# Designing a nanobody against toxin HicA

Target, toxin HicA from Burkholderiales: MANIVKVLAQMESSPGGVRFADLVSVCEHFFGAARQSGSSHAVFKTPWAGDPRVNIQNDKGKAKAYQVRQVLQAIAKLKGQGNEL

Starting nanobody, numbered sequentially along the chain: EVQLVESGGGLVQPGGSLRLSCAASGFPKSFFPPSWVRQAPGKGLEWVAVILGLIGLIDYVDSVKGRFTISRDNAKKSLYLQMNSLRAEDTAVYYCARNTPNSPPDDMDDFKVRGQGTLVTVSS

Backbone model:
């Protein structure tokens, strides 16, 4: 199983355990280089206006679970898949 | 409460086909089981296929690519594995599986949440 797919599977099954660095890598894969980045947060541009936004925060090395879920929604929208699966 | 029930296994000749089903209940939509795993006689657990429910990405172990197709039906809360061109090496107990919700930070894919399995035997 490819590394990016392993992180995506973790995002779906255990969003509270996702590392910030891993979430950054996923966002870079799907949305390109961060529009803004630092040690405490990263902001990625989306091709649409409004929600879902891709803004992720570093919480002691981990991503926030609700932001992980927002990123999944954004990836689904980018791919043209349904919002709910 | 959460339940997973695999079905559709059986005895089949090499080159044959089977369709496995996994009925899931008690899962929120976002935690629907994404994977098939299998355990051959005398061997450990092997990941076979994954379908990521929110984004629809699909991946397979190399040995089954082109022969197996994973799919899901969100309305029926079911996961499927269409197995074509079966070989003796595919003989195993097959499970649908997911990770424990909110697992400790070091767990990636634990596959601890799975049903009783369904036996597939490929023999002449």
């Amino acid at each position: 199983m490819a590394n990016i797919v392993k992180v995506l599977a973790q995002m779906e099954s255990s969003p509270g355990g996702v590392r910030f660095a891993d979430l950054v890598s996923v966002c870079e894969h799907f949305f390109g280089a961060a529009r803004q980045s630092g040690s405490s947060h990263a902001v990625f541009k989306t091709p649409w206006a409004g929600d879902p936004r891709v803004n992720i925060q570093n919480d002691k090395g981990k991503a926030k679970a609700y932001q992980v879920r927002q990123v999944l929604q954004a990836i689904a929208k980018l791919k043209g898949q349904g919002n709910e699966l | 409460e959460v339940q997973l029930v695999e079905s559709g296994g059986g005895l089949v000749q090499p080159g044959g086909s089977l369709r496995l089903s996994c009925a899931a209940s008690g899962f929120p939509k976002s935690f629907f089981p994404p994977s098939w795993v299998r355990q051959a006689p005398g061997k450990g657990l092997e990941w076979v296929a994954v379908i990521l429910g929110l984004i629809g990405l699909i991946d397979y172990v190399d040995s089954v690519k082109g022969r197996f197709t994973i799919s899901r039906d969100n309305a029926k809360k079911s996961l499927y594995l269409q197995m074509n061109s079966l070989r003796a090496e595919d003989t195993a107990v097959y499970y649908c599986a997911r990770n424990t919700p909110n697992s400790p930070p070091d767990d990636m894919d634990d596959f601890k949440v799975r049903g009783q399995g369904t036996l597939v035997t490929v023999s002449s």

All structures and binding changes described here are computed predictions, not measurements.

## The CDR3 and CDR2 loops

True or false: swapping N to R at binder position 102 would improve on the starting design.

Prediction: False, the two would tie. N102 only grazes target S14 and G16, and the longer, positively charged arginine finds no steady partner, so little seems to be lost or gained. The starting design remains the parent sequence, meaning the best design so far, from which each variant is made.

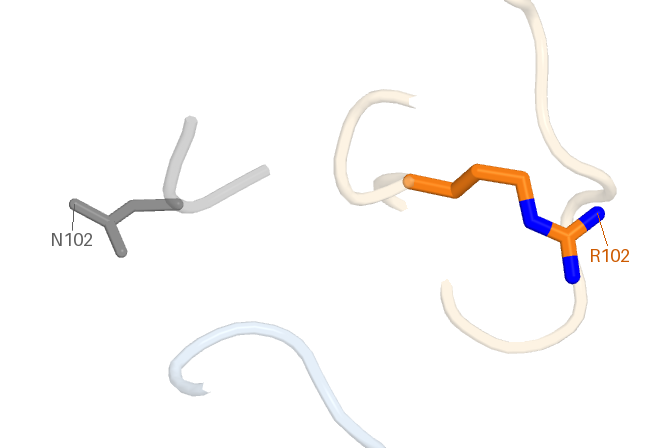
N to R at position 102, with the old side chain gray and the new one orange; target residues, blue in close-ups, are too distant to appear here. Dashes in these pictures mark polar contacts in a single prediction; the discussion ignores those that don't recur across predictions.

Does swapping G to N at position 53 and D to L at position 109 affect binding?

Prediction: It seems to, as binding weakens. In the parent sequence, the G53 backbone hydrogen-bonds to target E12, while D109 brushes target M1 and K6. The variant cannot be placed reliably on the target. Glycine allows backbone shapes that most residues resist, which may matter beside E12, but either swap could be responsible.

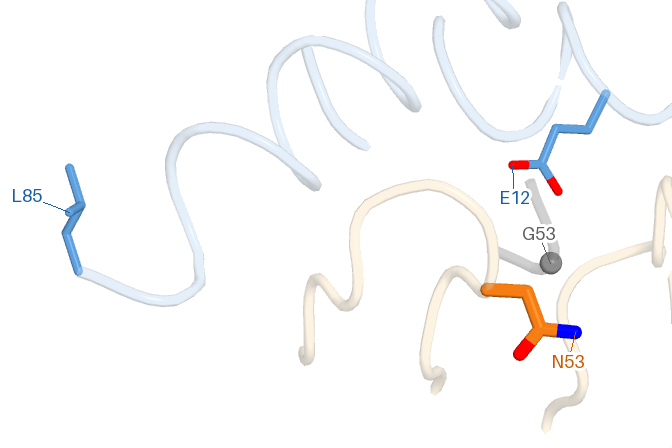
G to N at position 53, with target E12 and L85.

Could swapping D to Y at position 59 and D to Q at position 107 weaken the interaction?

Prediction: Yes, it likely does. Binder D59 hydrogen-bonds to the backbone of target A2, whereas D107 has no lasting contact. A bulky tyrosine may be unable to reproduce that bond, although the variant's placement is uncertain and the swaps are not tested separately.

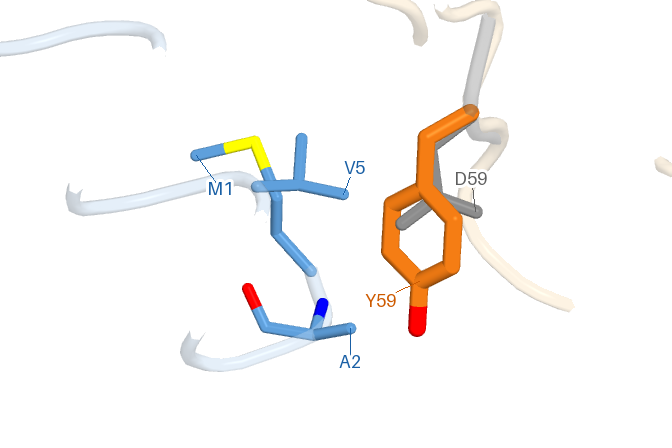
D to Y at position 59, overlaid on the earlier pose with target M1, A2 and V5.

Is the variant with I to P at position 55 and D to K at position 107 worse at binding than the parent sequence?

Prediction: Yes, it is worse. Binder I55 rests against a nonpolar patch formed by target L8, I75 and A76. Proline restricts the backbone and removes its NH group, which could distort the loop. With no trustworthy model of the new complex, the charge reversal at 107 cannot be excluded as a cause.

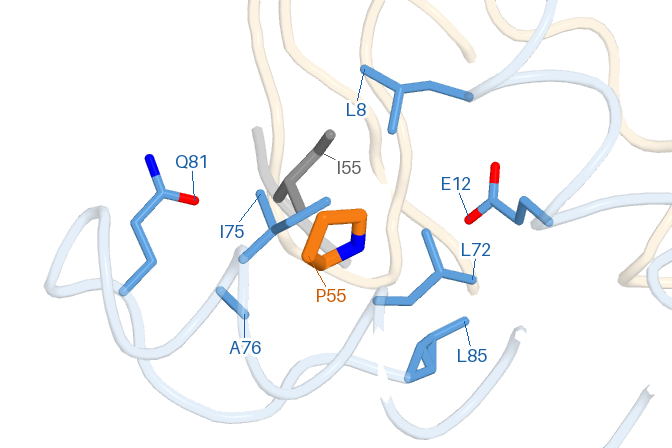
I to P at position 55, with target residues including L8, E12, I75 and A76.

True or false: the variant with P to I at position 105 and D to Y at position 106 would outperform the parent sequence.

Prediction: False, it would underperform. Binder P105 lies against target K62, and D106 forms a salt bridge with target R19. The swaps remove both proline's rigidity and aspartate's charge, and no clear binding arrangement emerges. Either loss might contribute.

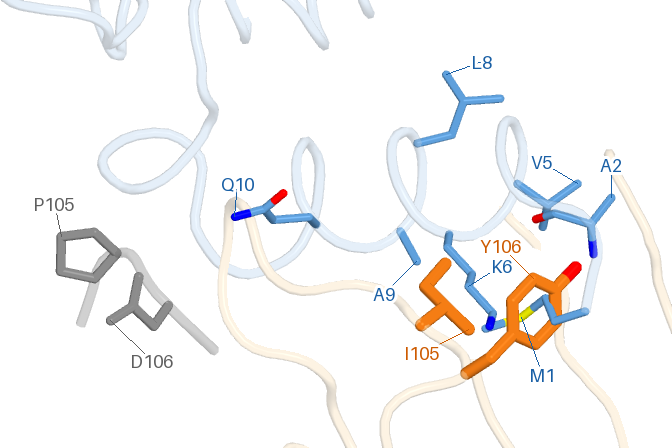
P to I at position 105 and D to Y at position 106, overlaid on the earlier pose with target residues including V5, K6, A9 and Q10.

## Around target E12, S13 and R19

Does swapping F to L at position 31 and L to I at position 54 affect binding?

Prediction: It seems to, as binding improves. Binder L31 touches target S13 just as phenylalanine does. I54 keeps leucine's backbone hydrogen bond to target E12 and its packing against E12 and L72. The unchanged partners do not explain the gain, though isoleucine, which branches nearer the backbone, might steady the loop. Both swaps enter the parent sequence.

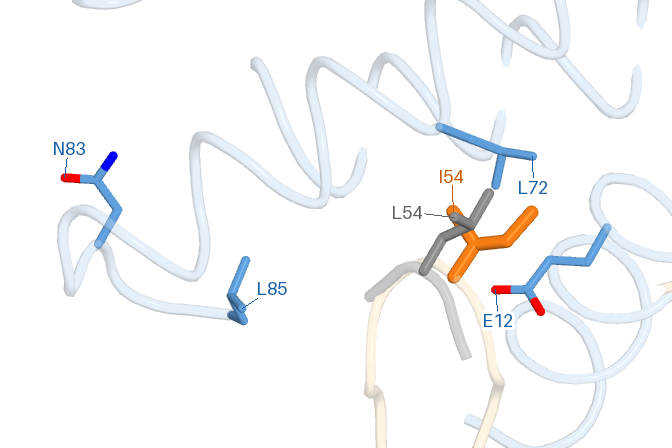
L to I at position 54, with target E12, L72, N83 and L85.

Could swapping I to T at position 55 and D to Y at position 106 weaken the interaction?

Prediction: Unlikely; it should strengthen it. In the current parent sequence, I55 touches target L8, L72 and I75 and bonds to E12 through its backbone. Threonine keeps that bond and the I75 contact, and its hydroxyl adds a hydrogen bond to E12.

Binder D106 has no steady partner by this stage, whereas Y106 lies against target R19 and hydrogen-bonds to D22. Binder D59 also regains its bond to target A2. Either swap could supply the gain, and both are carried forward.

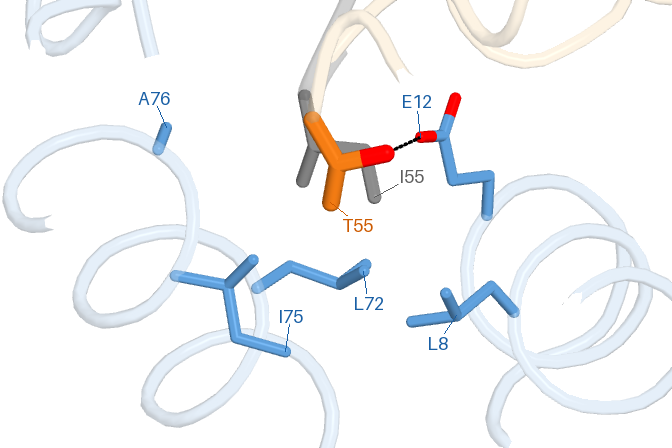
I to T at position 55, with target L8, E12, L72, I75 and A76.

Is the variant with I to H at position 54 and Y to W at position 106 worse at binding than the parent sequence?

Prediction: Yes, it is far worse. Binder I54 nestles against target E12, L72 and L85, a largely nonpolar setting that may suit histidine poorly. Tryptophan lacks the hydroxyl that tyrosine can offer target D22. Both explanations are tentative because the variant has no dependable placement.

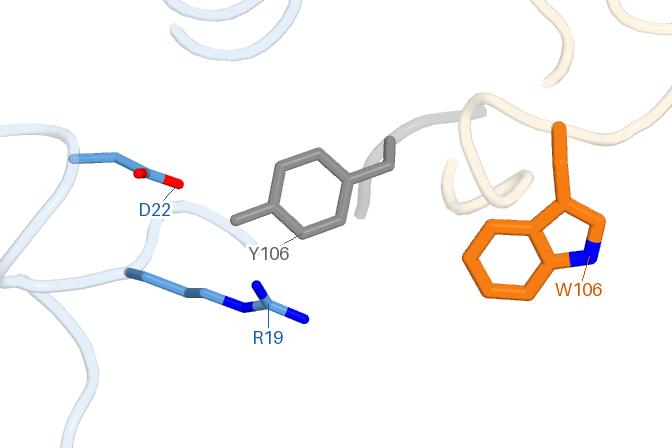
Y to W at position 106, overlaid on the earlier pose with target R19 and D22.

True or false: the variant with F to S at position 32 and I to L at position 54 would outperform the parent sequence.

Prediction: False, it would fall far behind. Leucine at 54 retains target E12 but loses L72 and L85. Binder F32 has no steady target contact and serine only skims target S13, so the ring may instead support the nanobody's own loops.

Elsewhere, binder P33 gains contact with target A9, while L31 leaves target S13 and Y106 loses its bond to target D22. The result fits a preference for isoleucine at 54 without isolating it.

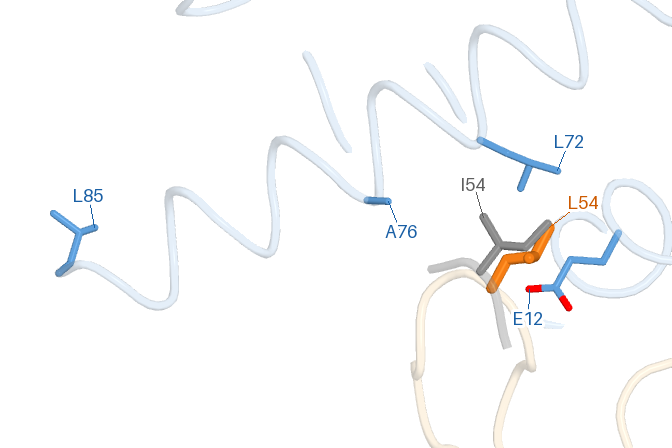
I to L at position 54, with target E12, L72, A76 and L85.

## The target's N-terminal region and the surrounding binder loops

Does swapping V to W at position 50 and I to D at position 54 affect binding?

Prediction: It seems to, as binding weakens sharply. Binder V50 sits against target M1, where tryptophan may be too large. Aspartate at 54 would put a negative charge beside target E12 and remove nonpolar contact with L72 and L85. These are inferences from the parent sequence, since the variant's contacts are unresolved.

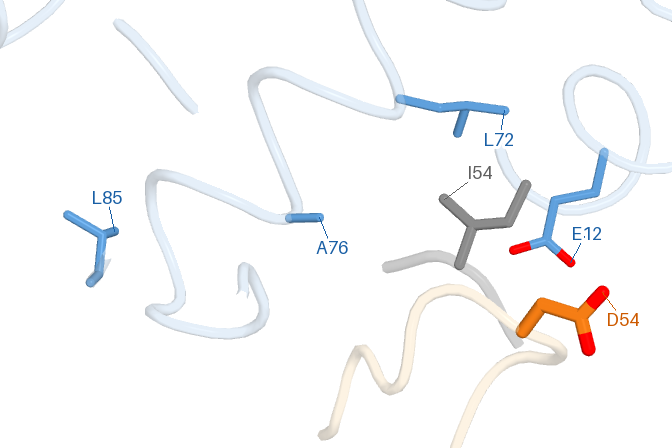
I to D at position 54, with target E12, L72, A76 and L85.

Could swapping M to T at position 108 and F to I at position 111 weaken the interaction?

Prediction: Yes, it likely weakens it greatly. Binder M108 leans on target Q10, and F111 only just reaches target M1. The variant finds no convincing fit. Such modest contacts hardly explain so large a loss, so the bigger side chains may also help shape CDR3.

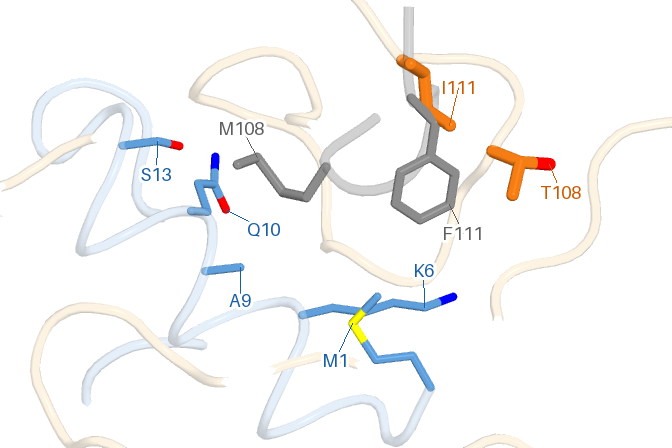
M to T at position 108 and F to I at position 111, overlaid on the earlier pose with target M1, K6, A9, Q10 and S13.

Is the variant with K to F at position 29 worse at binding than the parent sequence?

Prediction: Yes, it is worse. Neither residue at this CDR1 position holds a contact with the target. However, binder L31 loses target S13 and Y106 loses its bond to target D22, while P33 picks up target A9. Replacing a charged side chain with an aromatic one may act indirectly through loop shape.

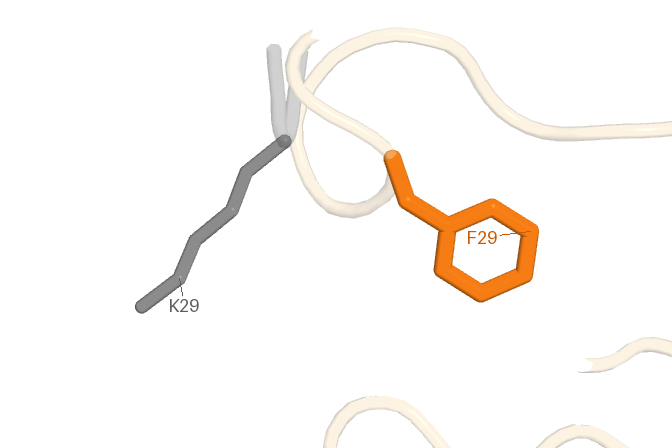
K to F at position 29, with the old binder overlaid on the new pose and no target residue near enough to draw.

True or false: the variant with I to H at position 54 and D to L at position 59 would outperform the parent sequence.

Prediction: False, it would do much worse. Histidine again brings a polar ring to the spot beside target L72 and L85. Binder D59 touches target V5 and hydrogen-bonds to the A2 backbone, a bond that leucine's side chain cannot make. Either change could be costly, and the modelled complex is too uncertain to say more.

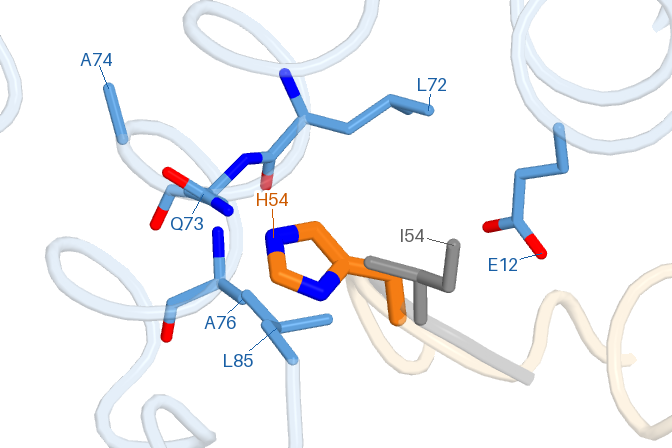
I to H at position 54, overlaid on the earlier pose with target residues including E12, L72 and L85.

Does swapping P to T at position 28 affect binding?

Prediction: It seems to, as binding weakens. Neither residue steadily touches the target, yet the contact between binder L31 and target S13 disappears, as does the bond between binder Y106 and target D22. Proline's rigidity may help hold CDR1 in a useful shape.

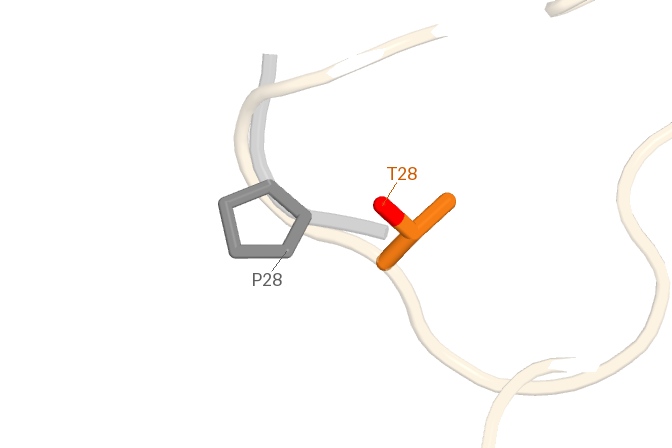
P to T at position 28, with the old binder overlaid on the new pose and no target residue within drawing range.

Could swapping I to N at position 54 and D to E at position 109 weaken the interaction?

Prediction: Yes, likely by a wide margin. Asparagine is a polar substitute for the isoleucine lying against target L72 and L85. Binder D109 forms a salt bridge with target K6 in this parent sequence, and glutamate keeps the charge but lengthens the reach. No reliable complex shows whether the bridge survives.

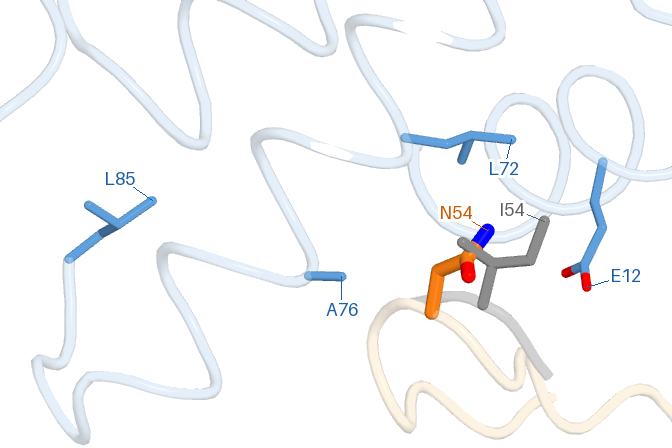
I to N at position 54, with target E12, L72, A76 and L85.

## CDR2 and CDR3 along the target's helical face

Is the variant with L to V at position 57 worse at binding than the parent sequence?

Prediction: No, it is better. Binder L57 contacts target L8 and K79, and valine keeps both while adding V5. The shorter branched side chain may sit more snugly against these helical residues. The gain belongs to this swap alone, and it joins the parent sequence.

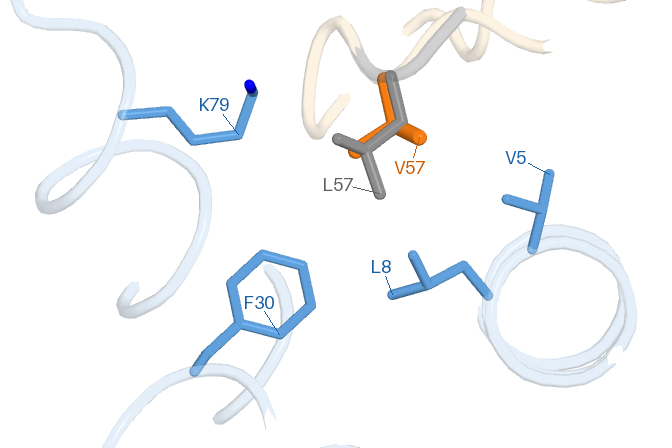
L to V at position 57, with target V5, L8, F30 and K79.

True or false: the variant with V to L at position 50 would outperform the parent sequence.

Prediction: False, it would badly underperform. Binder V50 rests on target M1, and leucine loses that contact despite being longer. Both are nonpolar, so shape probably matters here. A need for a compact residue would also fit the earlier variant containing tryptophan at 50.

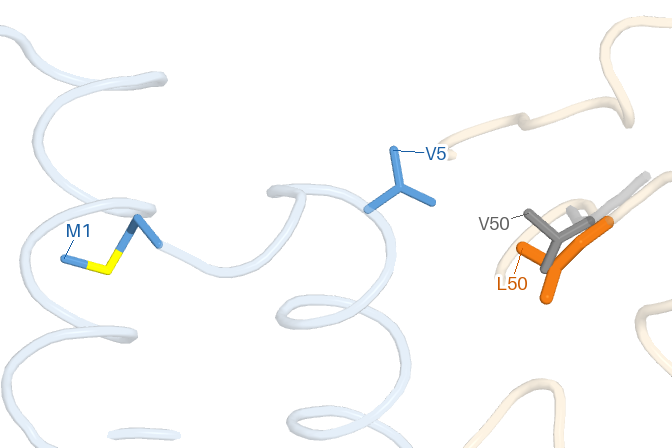
V to L at position 50, with target M1 and V5.

Does swapping P to D at position 104 affect binding?

Prediction: It seems to, as binding weakens greatly. Binder P104 has no steady target contact, while aspartate meets target K6 and forms a salt bridge with it. But the nanobody shifts: Y106 gains target V5, W47 loses target M1, and D59 loses its bond to target A2. The new bridge apparently cannot make up for a disturbed fit at the target's N-terminus.

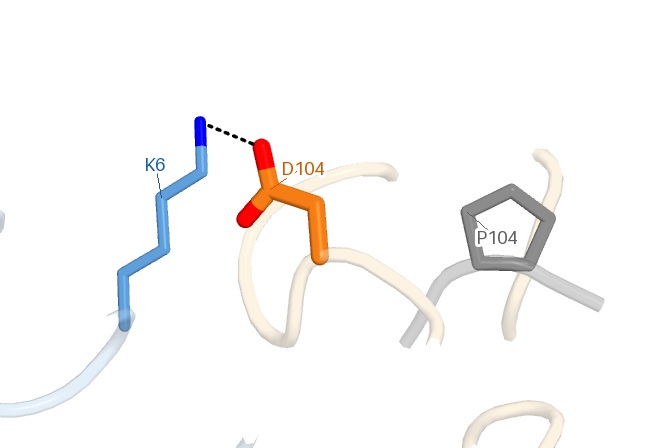
P to D at position 104, with the old binder overlaid on the new pose beside target K6.

Could swapping T to K at position 55 and Y to N at position 106 weaken the interaction?

Prediction: Yes, it likely weakens it severely. Binder T55 hydrogen-bonds to target E12 and fits against L72 and I75. Lysine could pair with glutamate in principle but may be too long here. Binder Y106 now lies along target K6, V7 and Q10, a surface that the smaller asparagine would cover less well. The variant's placement is unclear, and neither swap can be singled out.

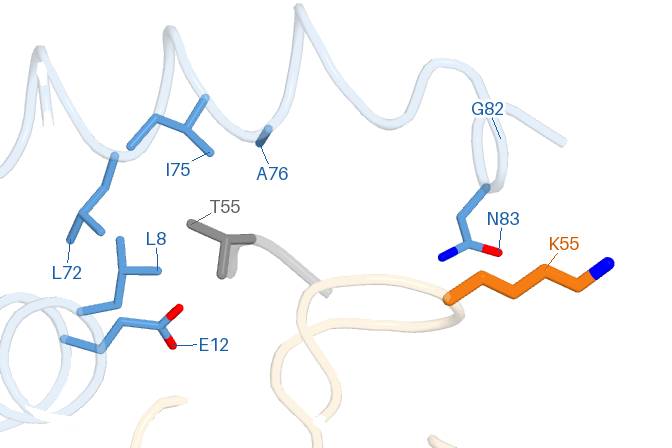
T to K at position 55, overlaid on the earlier pose with target residues including L8, E12, L72 and I75.

## What the HicA surface wants from a binder

The best design overall is: EVQLVESGGGLVQPGGSLRLSCAASGFPKSLFPPSWVRQAPGKGLEWVAVILGITGVIDYVDSVKGRFTISRDNAKKSLYLQMNSLRAEDTAVYYCARNTPNSPPYDMDDFKVRGQGTLVTVSS

It carries F to L at position 31, L to I at 54, I to T at 55, L to V at 57 and D to Y at 106. It is predicted to bind far better than the starting design, with moderate confidence in the modelled interface.

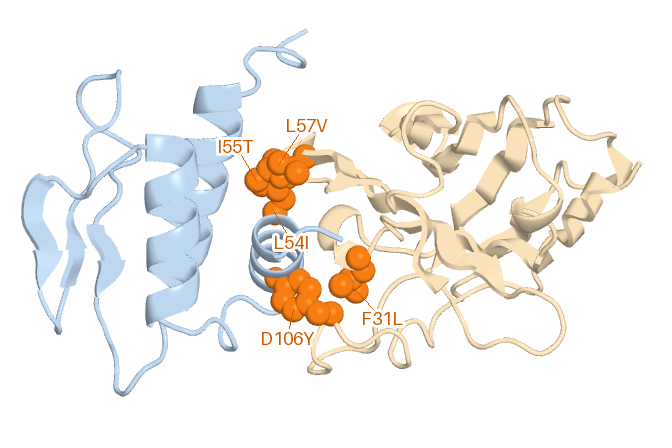
The whole final complex, with the target pale blue, the binder pale orange and side chains that differ from the start shown as orange spheres.

The predictions favor an interface carried by CDR2. The backbone at binder positions 53 to 55 hydrogen-bonds to target E12, reinforced by the small hydroxyl-bearing side chain of T55. Around it, branched nonpolar residues meet the target's helices: L52 against L8 and A9, I54 against L72, and V57 against V5, L8 and K79. Of the retained swaps, only the one at 57 is tested alone.

At the target's N-terminus, the predictions favor binder W47 and a compact V50 against M1, with D59 accepting a hydrogen bond from the A2 backbone. In CDR3 they favor P105 beside target Q10 and the aromatic Y106 along K6, V7 and Q10. That loop's partners vary between designs, so its exact contacts are less certain. The best design does without the earlier bond to target D22, for example.

The predictions argue against larger residues at 50 and, on the evidence of paired swaps, against polar or charged residues at 54, proline or lysine at 55, and replacing G53 or D59. They also favor keeping binder P28, K29 and P104, where swaps weaken predicted binding even though the original residues make no steady contact with the target.